Mutating a nanobody against a phage cupin protein

The target, a cupin domain-containing protein from an uncultured Caudovirales phage: MKKYKLSESGDRGWFIGAFDRAVWKTDQFEVAYMFNPKGDISPKHLHKVAKELSLIVSGHVIANGEHFTAGEIFEVMPGEELYCEYLEDTVTVCVKTPSILNDKYYI

The starting nanobody: QVQLQESGGGLVEAGGSLRLSCLGSGLDLSNYRVGWFRQAPGKEREFVASIHGDDDTTNYADSVKGRFTISRDNAKNTVYLQMSSLKPEDTAVYYCAGDYYSSLLVWGQGTQVTVSS

Folding the sequences together gives this model.
Amino acid sequence: MKKYKLSESGDRGWFIGAFDRAVWKTDQFEVAYMFNPKGDISPKHLHKVAKELSLIVSGHVIANGEHFTAGEIFEVMPGEELYCEYLEDTVTVCVKTPSILNDKYYI
Amino acid sequence: QVQLQESGGGLVEAGGSLRLSCLGSGLDLSNYRVGWFRQAPGKEREFVASIHGDDDTTNYADSVKGRFTISRDNAKNTVYLQMSSLKPEDTAVYYCAGDYYSSLLVWGQGTQVTVSS
Repeated sequence: MKKYKLSESGDRGWFIGAFDRAVWKTDQFEVAYMFNPKGDISPKHLHKVAKELSLIVSGHVIANGEHFTAGEIFEVMPGEELYCEYLEDTVTVCVKTPSILNDKYYI
Repeated sequence: QVQLQESGGGLVEAGGSLRLSCLGSGLDLSNYRVGWFRQAPGKEREFVASIHGDDDTTNYADSVKGRFTISRDNAKNTVYLQMSSLKPEDTAVYYCAGDYYSSLLVWGQGTQVTVSS
């Protein structure tokens, strides 16, 4: 059994995926545990190839004008625009497939 | 502490040039997508340009294509925005921001660019 710390592996919450510091290195999917403080925004962006699922563990985010809180999931398809506003400190588990570096584009 | 710090803003005449810098502290910008955004008074913050971490792919808003160039110096952990042929409409506070995938965006505090006619 091996022990890892999220802070010492992956990239700022991304601990599974196609990057060198992943705990589980694979190009098939990527997984993150993410924190966004209250008042944060994610400017309008899209992913060209990957599909994304975002599970809200705690907090409150407005994604494309729709409210999401604990236990709710939003799905973003390839090419779909996304804009987020964080109304509370928010914890999210994000899964994307496939794991592709440089797939995110601001618009 | 992870921080981005912009510099190079100022007052310039229309048609002039400025070079903005975005210095990373506590994070290695070489693997990050770094972008420049700007916000004029009473307007929403808008995308200007970005550069990807591993292949240096660049993207530009239509309003700045051909006039602005984004570049990266990984040895200095710095991203630059070279602005040329400046117009009064380019007047804004310019912010750099960096992320890796869907991680938390790290924002700088902004630098004022003012273009006089």

The site spans target strand residues, including Met34, Asn36, Lys104 and Tyr106, and loop residues, including Asp11, Arg12, Trp14, Pro43 and Asn102. The nanobody meets it with all three binding loops (CDR1 to CDR3) and part of its framework. Numbering is sequential along each chain, not by an antibody scheme, and all mutations are in the binder. Every structure, gain, loss and tie below is a computational estimate, not a measurement.

Step 1. Imagine the starting design with D54G + Y101G. How would its affinity compare?

Result: Predicted affinity is comparable, so the start stays. In CDR2, Asp54 gives up a hydrogen bond to target Asn102, but the binder's Gly53 backbone forms one, perhaps compensating. In CDR3, Tyr101's packing on target Trp14, Phe19 and Leu101 disappears, suggesting that this ring is dispensable.

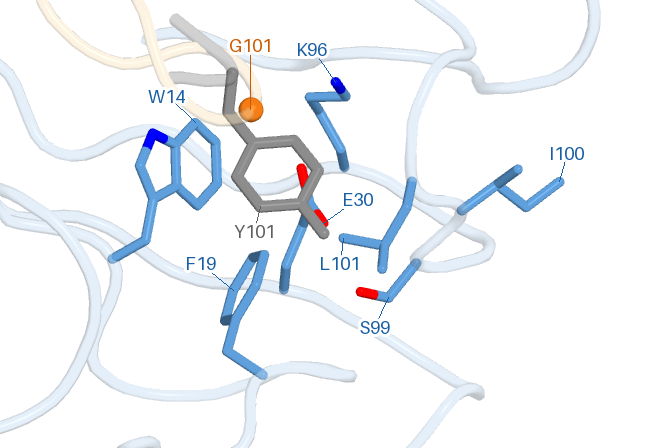
Y101G, with the old side chain in gray, the new in orange, and target residues including Trp14, Phe19 and Leu101 in blue. Throughout, dashed lines are the polar contacts of just the one model drawn; the text counts only contacts that most of the models share.

Step 2. Assume N59S + Y101L is introduced. Is binding predicted to drop?

Result: No, it is predicted to stay level, and neither mutation is kept. The binder's Leu101 covers the same hydrophobic patch as the tyrosine and adds a backbone hydrogen bond to target Trp14. Ser59 in CDR2 only grazes target Tyr105.

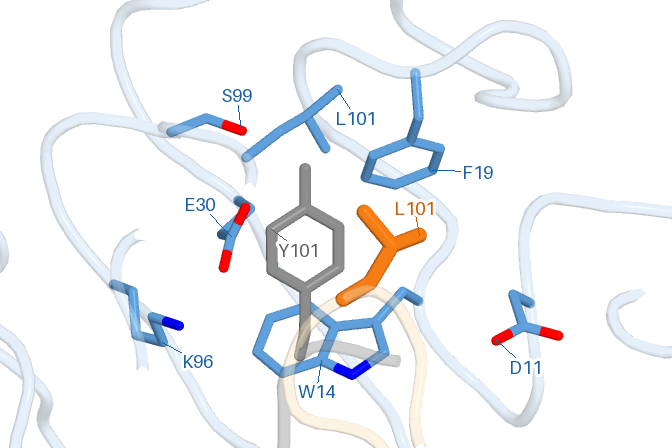
Y101L beside target Trp14, Phe19 and Leu101.

Step 3. What does D54L + S102F + L104Y do to binding?

Result: It severely impairs predicted binding and is discarded. With no reliable pose, the new contacts are unknown. In the parent's CDR3, Ser102 rests on target Trp14 and Leu104 on target Asn36 and Pro37. Two large rings may crowd this stretch, though the lost Asp54 hydrogen bond could contribute.

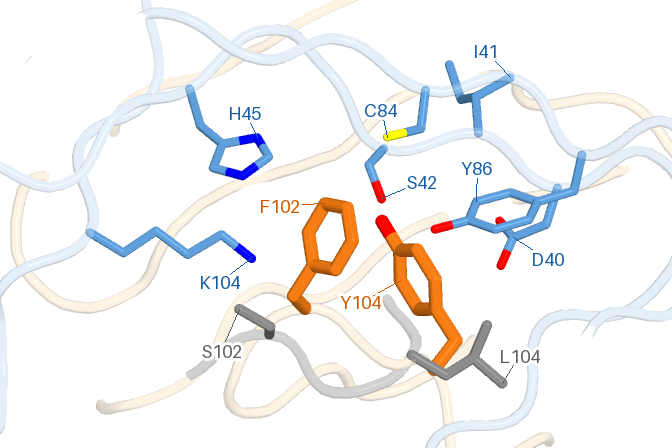
S102F + L104Y with target Ser42, His45, Tyr86 and Lys104.

Step 4. How would a version carrying H52R + D54I + L104P compare?

Result: Modelled affinity is roughly unchanged, so the start remains best. In CDR2, Arg52 still lies against target Asn102 and hydrogen-bonds to target Tyr105 instead of the Lys104 backbone, while Ile54 makes little contact. Pro104 keeps leucine's backbone hydrogen bond to target Arg12 and packs on that residue and Met34, so leucine appears replaceable.

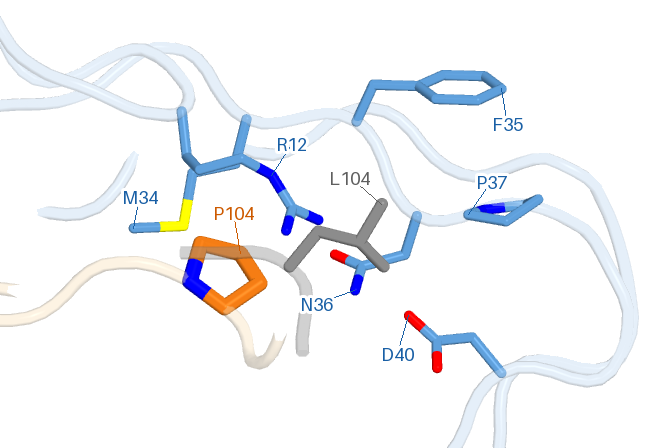
L104P near target Arg12, Met34, Asn36 and Pro37.

Step 5. Suppose D99N + S102L + L104E is made. Is binding expected to fall?

Result: Yes, the predicted fall is steep, and the variant is dropped without a dependable pose. The binder's Asp99, in CDR3, forms a salt bridge with target Lys104 and a hydrogen bond to target Tyr106. Neutral asparagine cannot keep the bridge, a plausible cause, although the other mutations may share the blame.

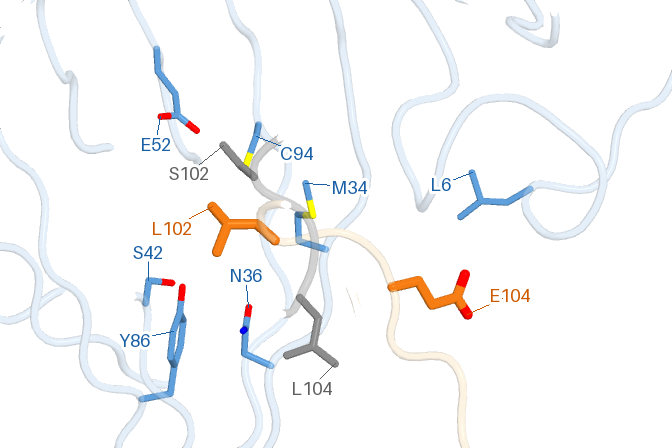
S102L + L104E among target Met34, Asn36, Ser42 and Glu52.

Step 6. What effect does H52R + D56G + S102E have?

Result: It enhances predicted binding, and this becomes the best design so far. Where serine only touches target Trp14, Glu102 also hydrogen-bonds to target His47 and forms a salt bridge with target Lys96. Arg52 bonds to the backbone of target Asn102, while position 56 in CDR2 has no lasting contact before or after. The charge pairing is an attractive explanation, but it is not tested alone.

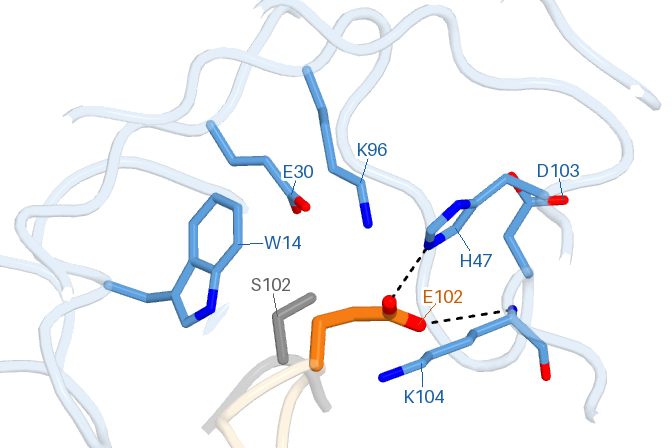
S102E with target Trp14, His47, Lys96 and Lys104, the old binder overlaid on the new pose.

Step 7. Imagine the best design so far with Y100F + L105H. How would its affinity compare?

Result: Predicted affinity is far lower, with no trustworthy pose, and the pair is rejected. In CDR3, Tyr100 lies against target Asp11, and Leu105 against target Pro43 and Tyr106. Polar histidine may suit that ring-lined surface poorly, or the tyrosine's hydroxyl may be missed.

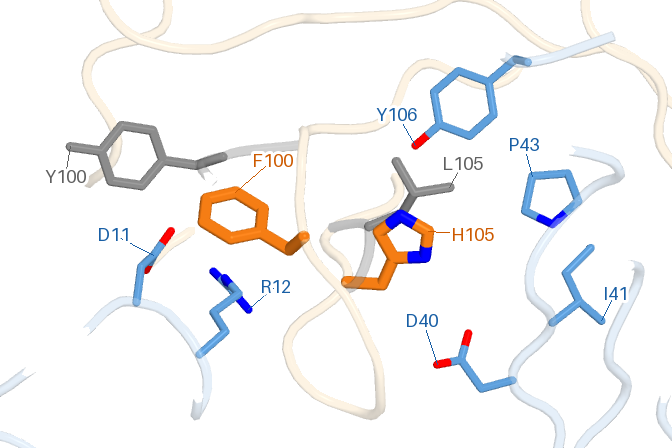
Y100F + L105H near target Asp11, Pro43 and Tyr106, the variant overlaid on the earlier pose.

Step 8. Assume R33L + R52E + E102S is introduced. Is binding predicted to drop?

Result: No, it holds level in the model, and the step 6 design stays. Leu33 in CDR1 keeps arginine's packing on target Tyr106 but loses its hydrogen bond to the target's Lys104 backbone. Glu52 merely packs on target Asn102, and Ser102 gives up the bridge to target Lys96. The contacts do not explain the tie, which cautions against crediting step 6 to that bridge alone.

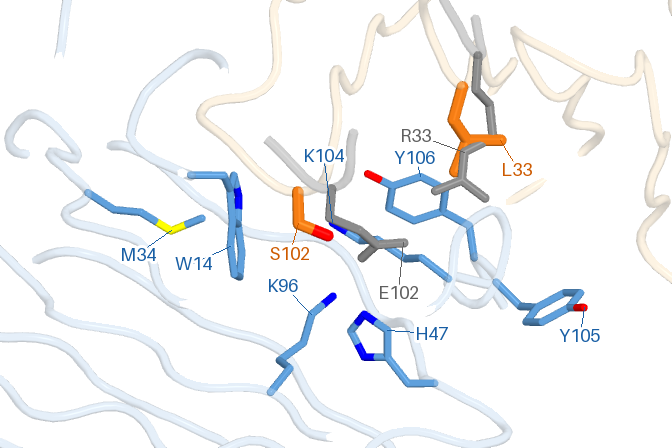
R33L + E102S with target Trp14, Lys96, Lys104 and Tyr106.

Step 9. What does D99Y + S103R do to binding?

Result: It sharply weakens predicted binding and is set aside, leaving no credible pose to inspect. Tyrosine removes the charge that pairs with target Lys104. Ser103 in CDR3 sits against target Arg12, so an arginine there might also be repelled.

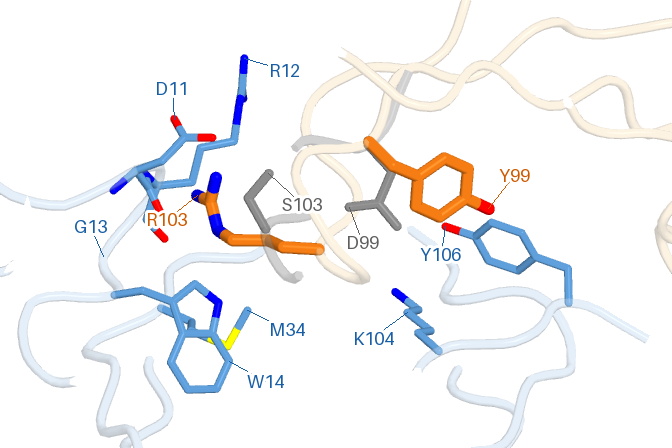
D99Y + S103R near target Arg12, Lys104 and Tyr106, the variant overlaid on the earlier pose.

Step 10. How would a version with D54Y + D99L + Y101I compare?

Result: Expected affinity is much lower, the pose is uncertain, and nothing is kept. The parent's Asp54 bonds to target Asn102 and its Tyr101 packs on target Asp11 and Phe19, but both positions have tolerated other changes. Suspicion falls on the binder's Leu99, which can form neither of aspartate's polar links.

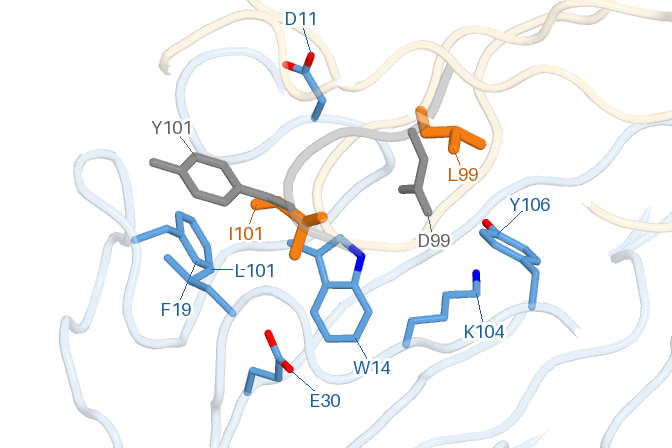
D99L + Y101I with target Asp11, Phe19, Lys104 and Tyr106.

Step 11. Suppose R33M + D99Y + Y101I is made. Is binding expected to fall?

Result: Yes, a large fall is predicted, again without a reliable pose, and the variant is discarded. Methionine lacks Arg33's hydrogen-bonding group, but so does the leucine tolerated in step 8. The thread shared with steps 5, 9 and 10 is the loss of binder Asp99, though it never changes alone.

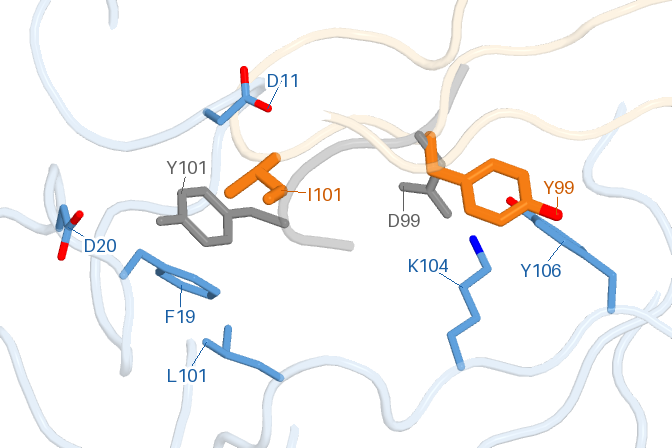
D99Y + Y101I near target Phe19, Lys104 and Tyr106, the variant overlaid on the earlier pose.

Step 12. What effect does Y101S + S103N have?

Result: It leaves predicted binding about the same and is not adopted. Ser101 trades tyrosine's packing for hydrogen bonds to target Trp14 and the Arg12 backbone. Asn103 leaves target Arg12 and bonds to target Asn36, Ser42, His45 and Glu52. These bonds may only repay the cost of stripping water from polar groups.

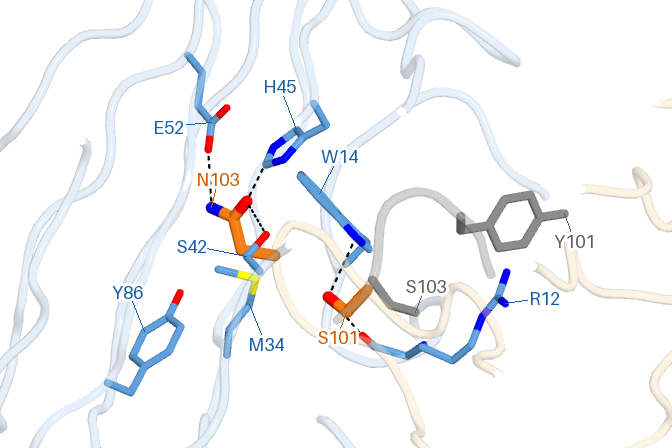
Y101S + S103N with target Arg12, Trp14, Ser42, His45 and Glu52, the old binder overlaid on the new pose.

Step 13. Imagine adding S30D + Y100I + L104R. How would affinity compare?

Result: Predicted affinity is higher, making this the best design so far. The binder's Leu104 only brushes the target in the parent, whereas Arg104 packs on target Asn36 and Pro37, perhaps through its longer reach. Binder Ile100 rests on target Arg12 instead of Asp11. Position 30 in CDR1 has no steady contact either way, and the credit cannot be divided.

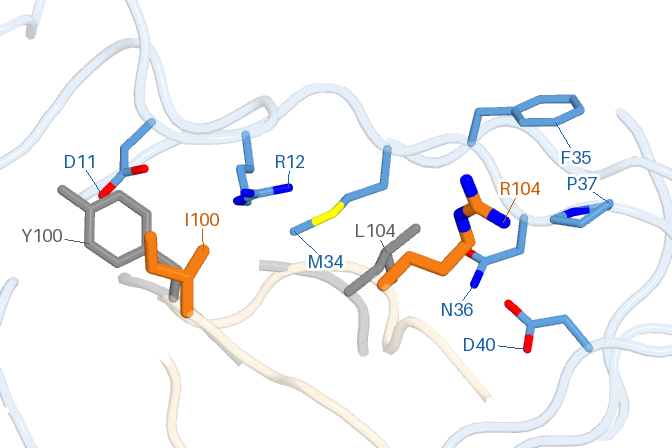
Y100I + L104R beside target Asp11, Arg12, Asn36 and Pro37.

Step 14. Assume Y32Q + R33N is introduced. Is binding predicted to drop?

Result: No, it is predicted to rise greatly, and both mutations are carried forward. These CDR1 positions lose their contacts, Tyr32 with target Arg12 and Arg33 with target Lys104 and Tyr106, and the pose shifts. Binder Asp99 switches its salt bridge from target Lys104 to Arg12, and the backbone of binder Ile100 bonds to target Lys104 and Tyr106. Trimming CDR1 may let CDR3 settle into a better fit.

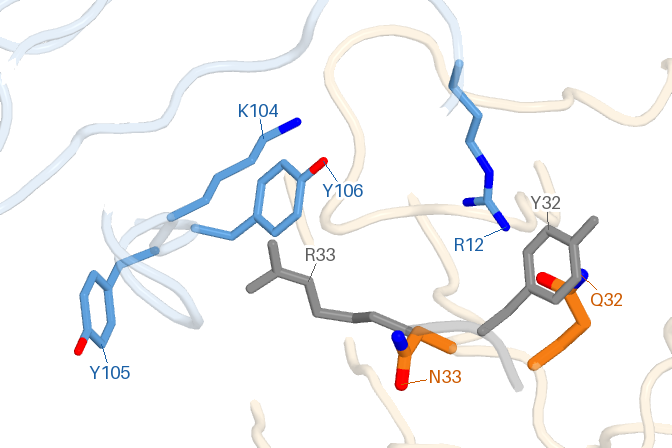
Y32Q + R33N with target Arg12, Lys104 and Tyr106.

Step 15. What does I100F + L105I do to binding?

Result: It badly impairs modelled binding and is rejected. The pose moves: Phe100 packs on target Arg12 without isoleucine's backbone bonds, and binder Asp99 loses its bridge to that arginine. Ile105 still covers target Pro43 and adds Tyr106. The ring may not fit the step 14 arrangement, but isoleucine's branching at 105 could also disturb the loop.

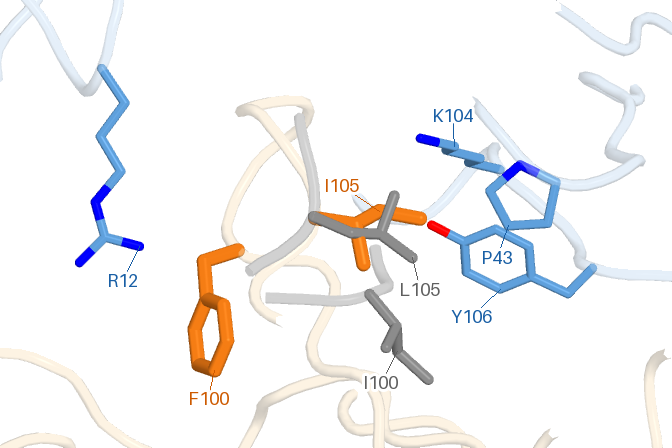
I100F + L105I near target Arg12, Pro43, Lys104 and Tyr106.

Step 16. How would a version with R52Y + I100R + E102K compare?

Result: Predicted affinity is far lower, so none is kept. Arg100 and Lys102 form salt bridges with target Asp11 and Glu30, respectively, and Tyr52 packs on target Asn102 where arginine bonded to it. But the pose shifts, the backbone bonds at binder position 100 and both acidic bridges to target Arg12 vanish, and Lys102 sits near positive target Lys96. The new charge pairs apparently cannot replace the old network.

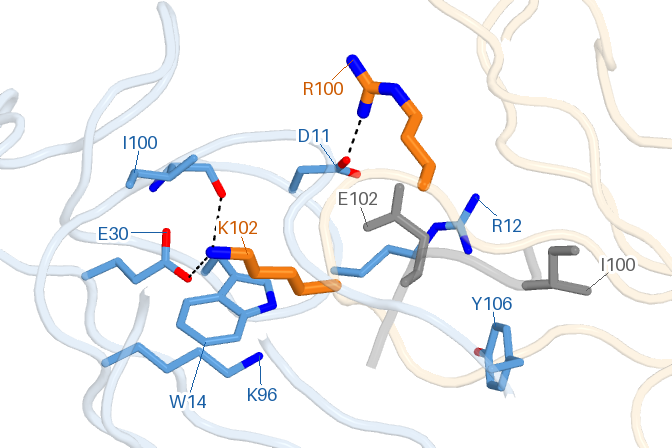
I100R + E102K with target Asp11, Arg12, Glu30 and Lys96.

The best design overall comes from step 14. It carries S30D + Y32Q + R33N + H52R + D56G + Y100I + S102E + L104R and is predicted to bind far better than the start, with a confidently modelled interface.

Its sequence: QVQLQESGGGLVEAGGSLRLSCLGSGLDLDNQNVGWFRQAPGKEREFVASIRGDDGTTNYADSVKGRFTISRDNAKNTVYLQMSSLKPEDTAVYYCAGDIYESRLVWGQGTQVTVSS

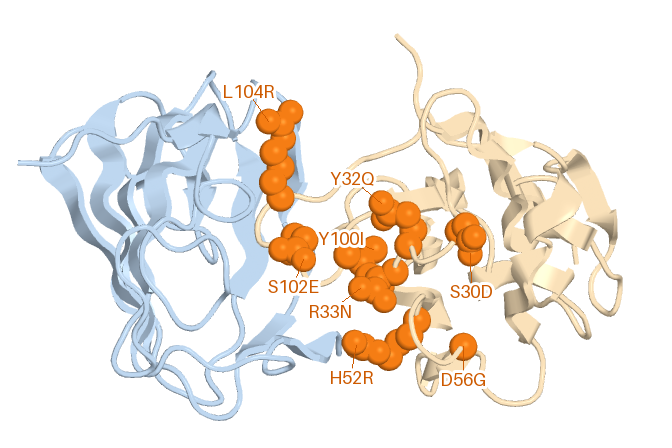
The final complex, with the target in pale blue, the binder in pale orange and side chains that differ from the start as orange spheres.

For this target, the predictions favor an interface carried by CDR3 and the framework. Binder Asp99 and Glu102 supply negative charge to target Arg12, Ile100 presents its backbone to target Lys104 and Tyr106, and Arg104 reaches target Phe35 and Pro37. Hydrophobic Leu105 and the framework aromatics Phe37, Phe47 and Trp107 cover target Pro43 and Tyr106 between them, although those aromatics are never varied. Smaller, neutral polar residues are favored at binder positions 32 and 33, while 52, 54 and 101 tolerate several chemistries in the earlier pose.

The predictions argue against replacing binder Asp99 or Leu105, placing phenylalanine or arginine at 100, and placing large hydrophobic or positive residues at 102. Each warning rests on combined mutations, so it marks a risk and does not prove a cause.